The starting design is a 65-residue minibinder whose two helices lie across the β-strands of its target, an SRPBCC family protein from an Actinomycetes bacterium.

Target sequence: MPPRPSYRTFVVERHIGAPRVVVWETLLDFLFEVAHGYTVPGDPPPHGPGAEIHFRLGQWDLVERTLTLEPPWRRVYEIVAGAPVKLYQATTALRDDGDECLFVWSYLADIHNDGSSDDFLERARAAITAAADMVVARVQ

Starting design: RWRDRYREARRALEAALEDALREYYDSADGDPEDIDGLDEALNRRVARINRDFWDYFFRRDRDRR

Here is the predicted structure of the unmutated complex.
Amino acid sequence: MPPRPSYRTFVVERHIGAPRVVVWETLLDFLFEVAHGYTVPGDPPPHGPGAEIHFRLGQWDLVERTLTLEPPWRRVYEIVAGAPVKLYQATTALRDDGDECLFVWSYLADIHNDGSSDDFLERARAAITAAADMVVARVQ
Amino acid sequence: RWRDRYREARRALEAALEDALREYYDSADGDPEDIDGLDEALNRRVARINRDFWDYFFRRDRDRR
């Protein structure tokens, strides 16, 4: 029998003193750089849906896949392999605030009921927070 | 201000997820005939809560072209 659902969510929010199109382009450049390019390019290349990166987070070798790319405001991706979760789907999103914007990085995860997901999610929260701060720093 | 509305919407999302899980676990503890049906219903409810948050708050700018 499949394990029973157990959902968790997390969010990082940053106000950025730049237009969202600038932050959007910075985010995509950042992701491409930290991934050392995509192991599978997306359609449209490089960032579009189907793009995959492979990277290591702590003890986990992860594969992330872009599911949706809606310039200039939303990117949805999923960890498709390597994480000790049943589902991990994340969103980076931007909303205009005049000539500035709100930048949001969030995940929704369905976790294992035995506690095996907890260390991973702690690392993921730290990684998303650090990544968001790097994007903010690059824009300023 | 929309920043306050955003934070309210985020809290509402998190509360809705907690409510959905609590109601699900209460039903699952009752030894239901169709646990798979309850799981599917929860998964659909969670997906709808998540979609409504993103569509409502960020996609409101769809009228811009």

On the binder's first helix, Trp2 and Tyr6 sit around target Leu102, while Tyr24 meets the target's N-terminal loop. The second helix runs back past target Tyr7 and Leu108, laying binder Trp54 and Phe58 against target Ala93 and Val104. All structures and binding effects here are inferred by computation, not observed. Each design is made from the best so far, called the baseline, and compared with it.

## Design 1

With Ala28→Lys + Asn50→Glu, predicted affinity falls. Binder Ala28 grazes target Arg4 in the baseline, and binder Asn50 rests on target Leu108. Lysine might repel the arginine, and glutamate may be costly to bury beside leucine, but the mutant has no reliable pose to check either idea.

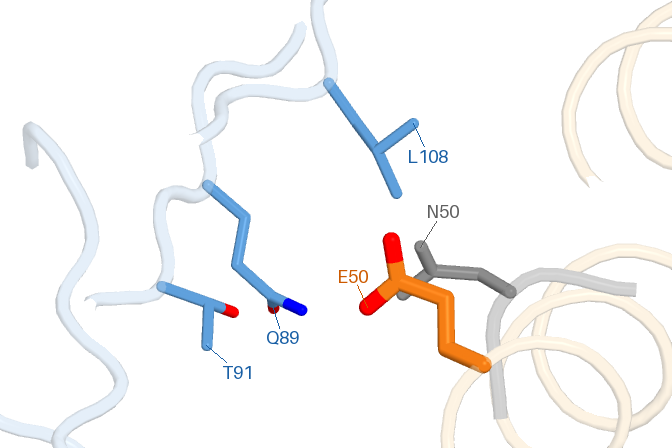
Asn50→Glu, with the old side chain in gray, the new in orange, and target Gln89, Thr91 and Leu108 in blue. Here and below, any dashes link polar atoms that lie close in one sampled model; the text counts only contacts that most of the models share.

## Design 2

Trp2→Leu + Asn50→Tyr is expected to enhance affinity greatly. Leucine keeps the packing on target Arg95, Asp97 and Leu102, giving up a hydrogen bond to that aspartate. Tyrosine still covers target Leu108 and adds a hydrogen bond to target Ser106. A ring tipped with a hydroxyl plausibly suits this partly greasy, partly polar patch, though neither mutation can be credited alone. Both enter the baseline.

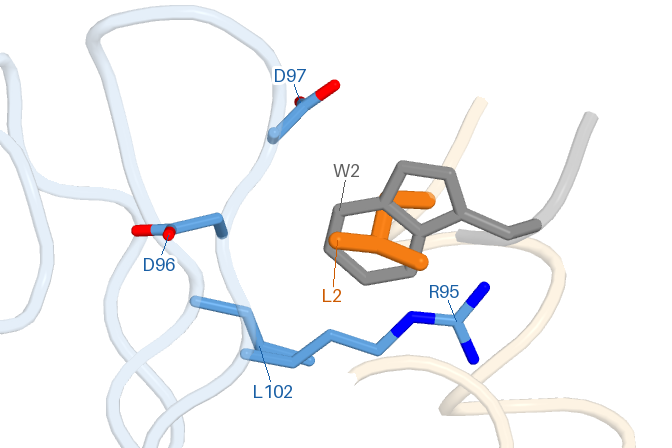
Trp2→Leu beside target Arg95, Asp96, Asp97 and Leu102.

## Design 3

By the model, Arg5→Tyr + Asp61→Tyr makes the design far less likely to bind. Both positions face target Arg95, which repels binder Arg5 and forms a salt bridge with binder Asp61. Losing the bridge may outweigh relieving the repulsion, but the mutant cannot be placed with confidence.

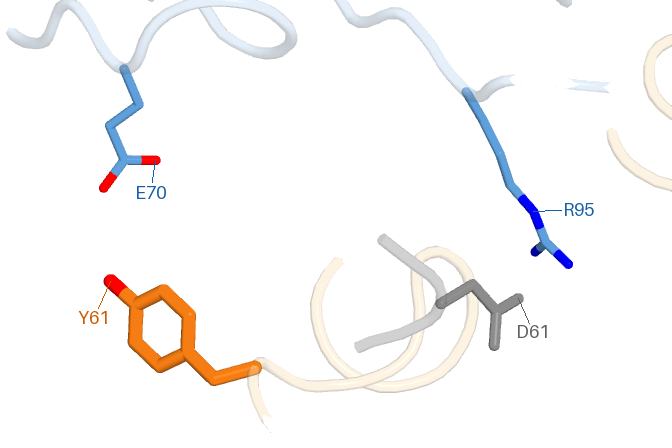
Asp61→Tyr, overlaid on the baseline pose, with target Glu70 and Arg95.

## Design 4

Arg10→Trp leaves predicted affinity about unchanged. The arginine hydrogen-bonds to target Thr9, Ser106 and the Phe10 backbone, whereas tryptophan keeps only the packing on target Val11. Those bonds may be worth little on balance, since polar groups must shed water to make them. The baseline keeps arginine.

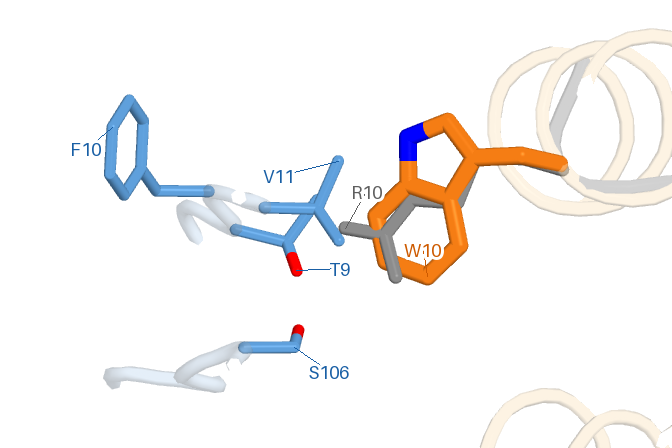
Arg10→Trp near target Thr9, Phe10, Val11 and Ser106.

## Design 5

Tyr25→Arg + Arg64→Lys is expected to reduce affinity. Binder Tyr25 lies against target Arg4 and hydrogen-bonds to the backbone of target Pro5. Its replacement only brushes the target arginine, whose charge it shares. Binder position 64 makes no lasting contact either way, so position 25 is the likelier cause.

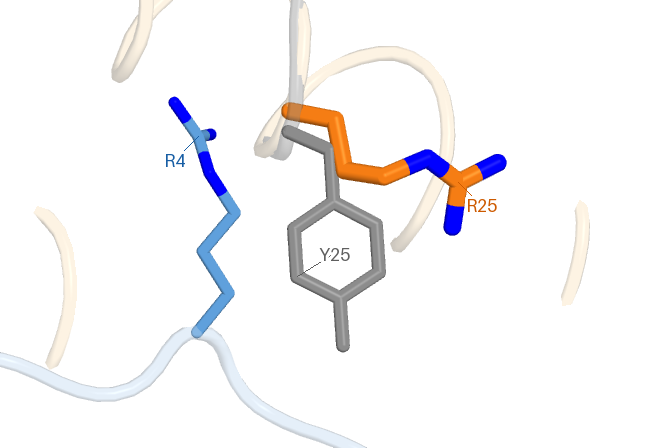
Tyr25→Arg beside target Arg4, with the old binder overlaid on the new pose.

## Design 6

Predicted affinity falls sharply with Arg10→Lys + Arg59→Asn. Lysine cannot offer the same spread of hydrogen bonds as binder Arg10, and asparagine may be too short to reach target Trp73 as binder Arg59 does. Design 4 tolerates losing those bonds, so their loss alone is a poor explanation, and no dependable pose settles the matter.

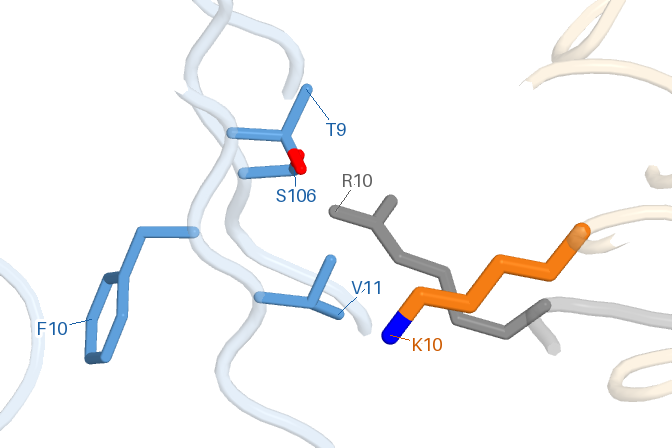
Arg10→Lys with target Thr9, Phe10, Val11 and Ser106.

## Design 7

With Asp39→Asn, predicted affinity rises. Both side chains sit on target Pro5, so the contacts do not explain the gain. A neutral amide may simply be easier to hold against a nonpolar ring than a carboxylate is. Asn39 joins the baseline.

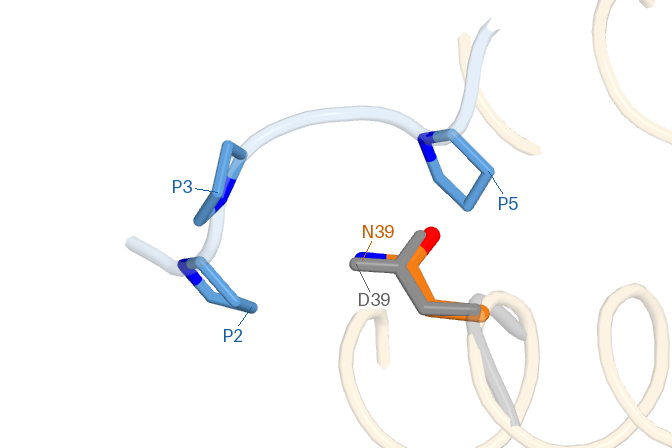
Asp39→Asn beside target Pro2, Pro3 and Pro5.

## Design 8

Glu14→Pro + Phe58→Trp leaves the design much less likely to bind, by the model. Binder Glu14 hardly reaches target Thr9, but proline can disrupt the helix itself. Binder Phe58 nestles among target Trp73, Ala93, Leu94, Arg95, Leu102 and Val104, where tryptophan may be too bulky. Either could explain why no convincing pose emerges.

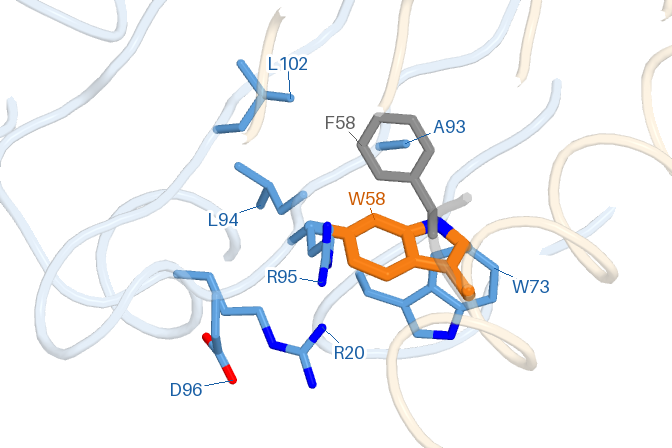
Phe58→Trp among target residues including Trp73, Ala93, Leu94 and Arg95.

## Design 9

Tyr6→Ser + Val46→Ile is expected to reduce affinity greatly. Binder Tyr6 spreads over target Val11, Glu13, Leu102 and Val104, while serine offers only a hydrogen bond to the glutamate. Binder Arg3 and Arg7 also lose their salt bridges to it. Isoleucine keeps valine's contacts with target Tyr7 and Leu108, so suspicion falls on the missing ring.

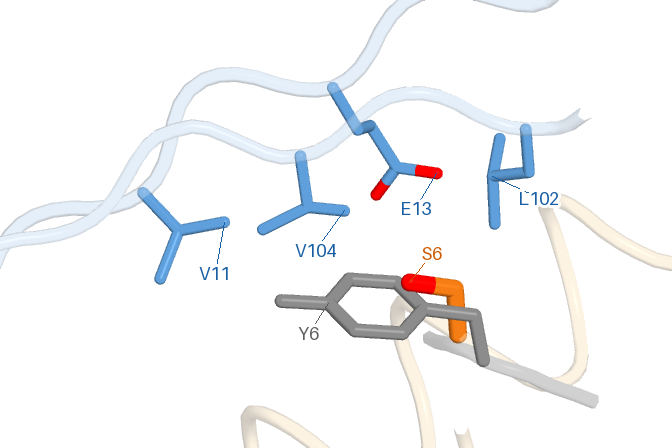
Tyr6→Ser facing target Val11, Glu13, Leu102 and Val104.

## Design 10

For Asn43→Glu + Arg60→Gly, predicted affinity falls steeply. Binder Asn43 hydrogen-bonds to target Tyr7, which glutamate scarcely touches, and packing by nearby binder Asn39 and Val46 loosens. Glycine removes a like-charge pairing with target Arg20, but also the packing against it. Either mutation could contribute.

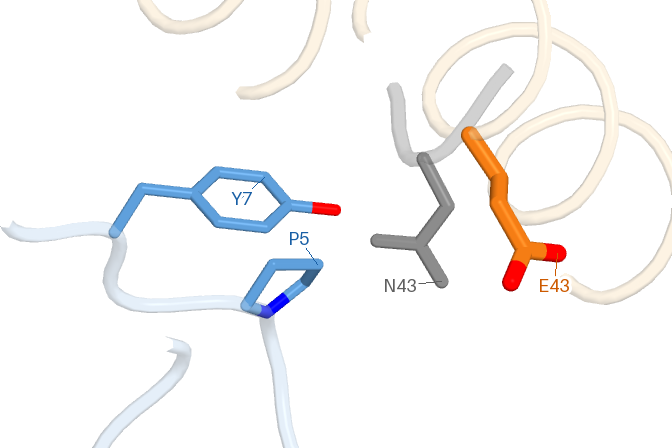
Asn43→Glu near target Pro5 and Tyr7.

## Design 11

The model makes Tyr25→Trp + Phe58→Val far less likely to bind. Tryptophan settles on target Arg4, which binder Tyr25 only skims in this baseline. Valine, however, keeps just target Trp73 from phenylalanine's broad set of partners. An underfilled hydrophobic patch is the likely cost.

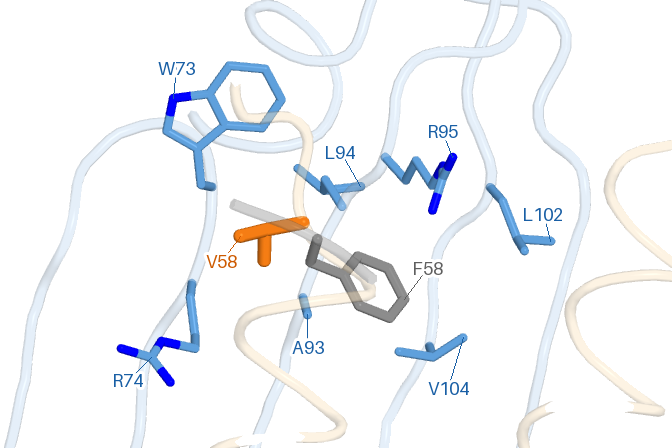
Phe58→Val with target residues including Trp73, Ala93, Leu102 and Val104.

## Design 12

Tyr24→Thr is expected to reduce affinity substantially. The tyrosine rests on target Arg4 and Pro5, whereas threonine makes no persistent contact. Binder Asp29 also loses its salt bridge to target Arg4. As a single mutation, this is good evidence that the ring helps hold the target's N-terminal loop in the model.

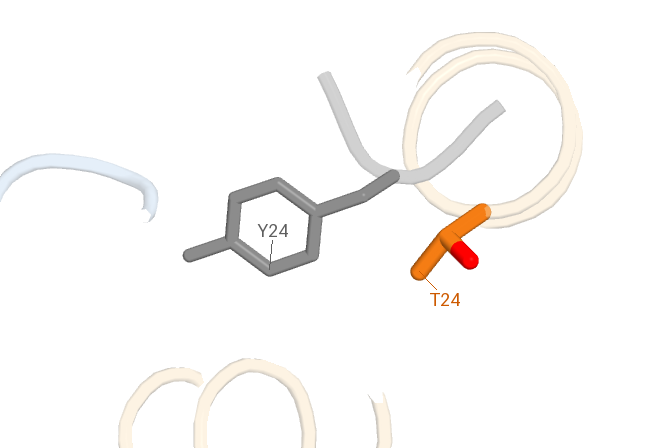
Tyr24→Thr, with the old binder overlaid on the new pose and no target residue near enough to draw.

## Design 13

Predicted affinity rises with Arg10→Trp + Ala47→Arg. Tryptophan again gives up hydrogen bonds and stays on target Val11. Binder Arg47 lightly touches target Tyr7 and Leu87, where alanine has no lasting contact, and binder Tyr50 gains packing on target Thr9 and Tyr107. Since Arg10→Trp alone is neutral on an earlier baseline, the gain may come from Ala47→Arg or from the combination. Both are carried forward.

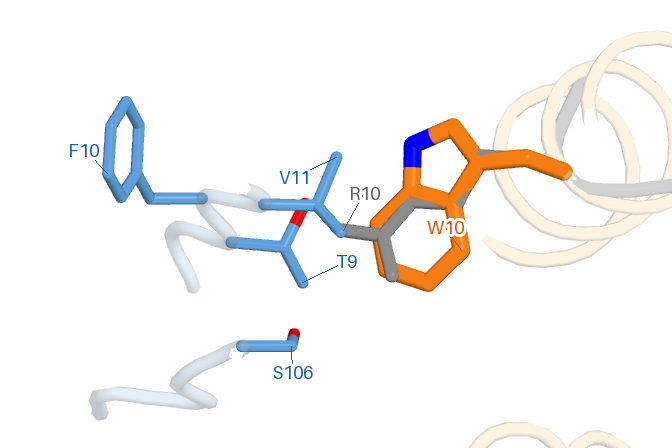
Arg10→Trp alongside target Thr9, Phe10, Val11 and Ser106.

## Design 14

With Leu2→Tyr + Ile35→Thr, the design is much less likely to bind, by the model. In the baseline, the leucine lies on target Arg95 and Asp97, and the isoleucine on target Pro2. Both replacements are more polar, which might weaken that packing. Size alone is a doubtful cause, because the starting binder accommodates Trp2, and the mutant gives no trustworthy pose to inspect.

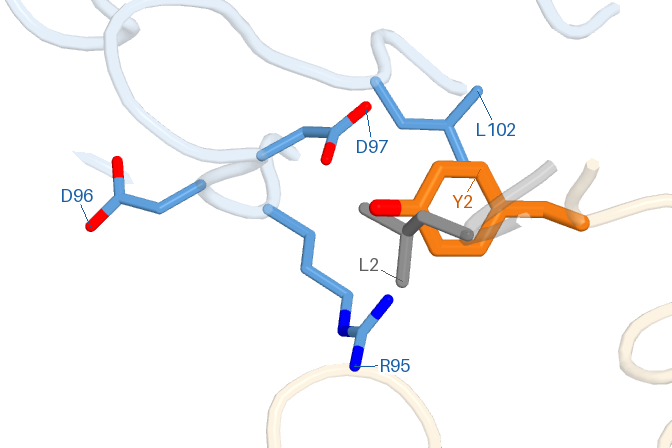
Leu2→Tyr near target Arg95, Asp96, Asp97 and Leu102.

## Design 15

Arg3→Leu + Phe58→Val is expected to reduce affinity sharply. Leucine forfeits the arginine's salt bridge to target Glu13. Valine contacts only target Trp73 and Arg74, leaving the rest of phenylalanine's patch. This echoes Design 11, although neither design isolates Phe58→Val.

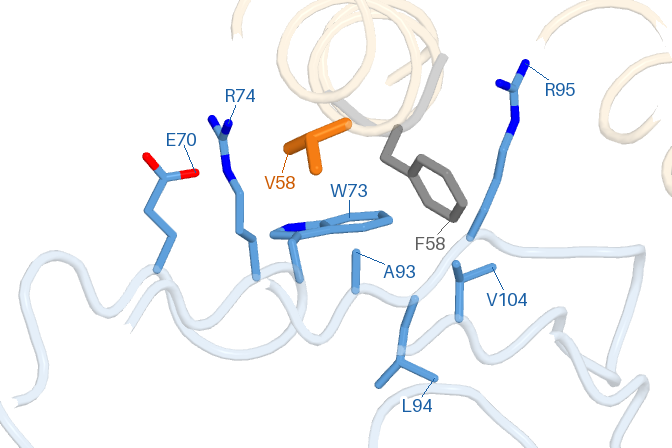
Phe58→Val with target residues including Trp73, Arg74, Ala93 and Val104.

## Design 16

With Tyr6→His + Asn39→Met, predicted affinity falls a long way. Histidine keeps tyrosine's packing on target Glu13, Leu102 and Val104 and adds a hydrogen bond to the glutamate. Methionine reaches target Pro3 as well as Pro5. These contacts do not explain the fall. Losses elsewhere may matter, including binder Arg3's salt bridge to target Glu13 and binder Tyr24's packing on target Arg4.

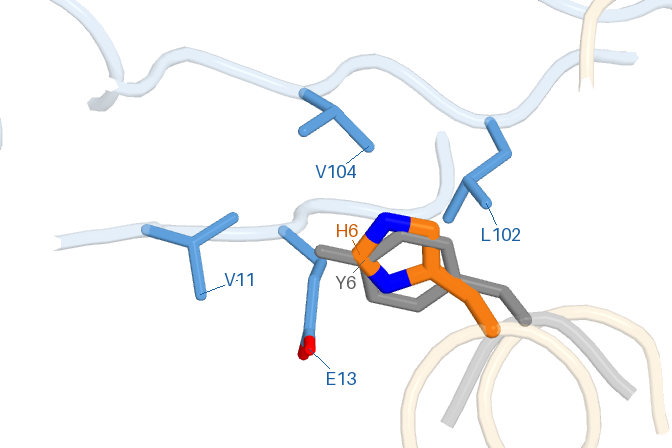
Tyr6→His facing target Val11, Glu13, Leu102 and Val104.

## What the predictions favor

Design 13 is the best overall, with predicted affinity far above the start and a confidently modelled interface. It carries Trp2→Leu + Arg10→Trp + Asp39→Asn + Ala47→Arg + Asn50→Tyr.

Final design: RLRDRYREAWRALEAALEDALREYYDSADGDPEDIDGLNEALNRRVRRIYRDFWDYFFRRDRDRR

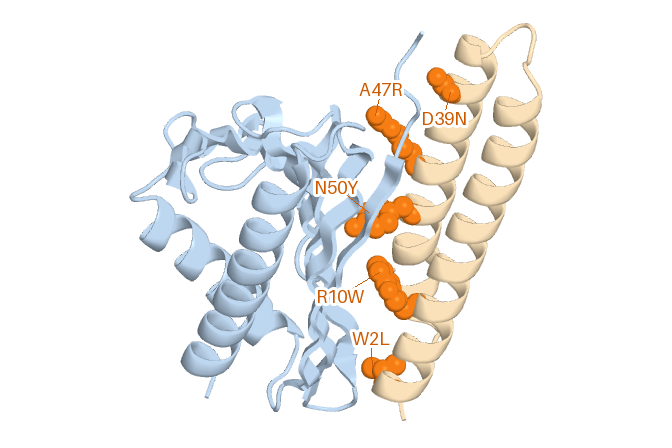
The final complex, with the target in pale blue, the binder in pale orange and side chains that differ from the start as orange spheres.

The predictions favor aromatic side chains across the target's strands. Binder Tyr6 covers target Leu102 and Val104, binder Tyr50 pairs packing on target Leu108 with a hydrogen bond to target Ser106, and binder Phe58 fills the patch by target Trp73. Binder Trp54 packs alongside them, though no design tests it. At the target's N-terminal loop, single mutations support tyrosine over threonine at binder position 24 and neutral asparagine over aspartate at 39.

Around this core, the model favors keeping polar partners: binder Arg3 and Arg7 for target Glu13, binder Asp29 for target Arg4, and binder Asn43 for target Tyr7. With the caution that paired mutations share the blame, it argues against shrinking binder residues 6 or 58, enlarging 58, placing glutamate at 43 or 50, bringing positive charge near target Arg4, or putting proline within the first helix.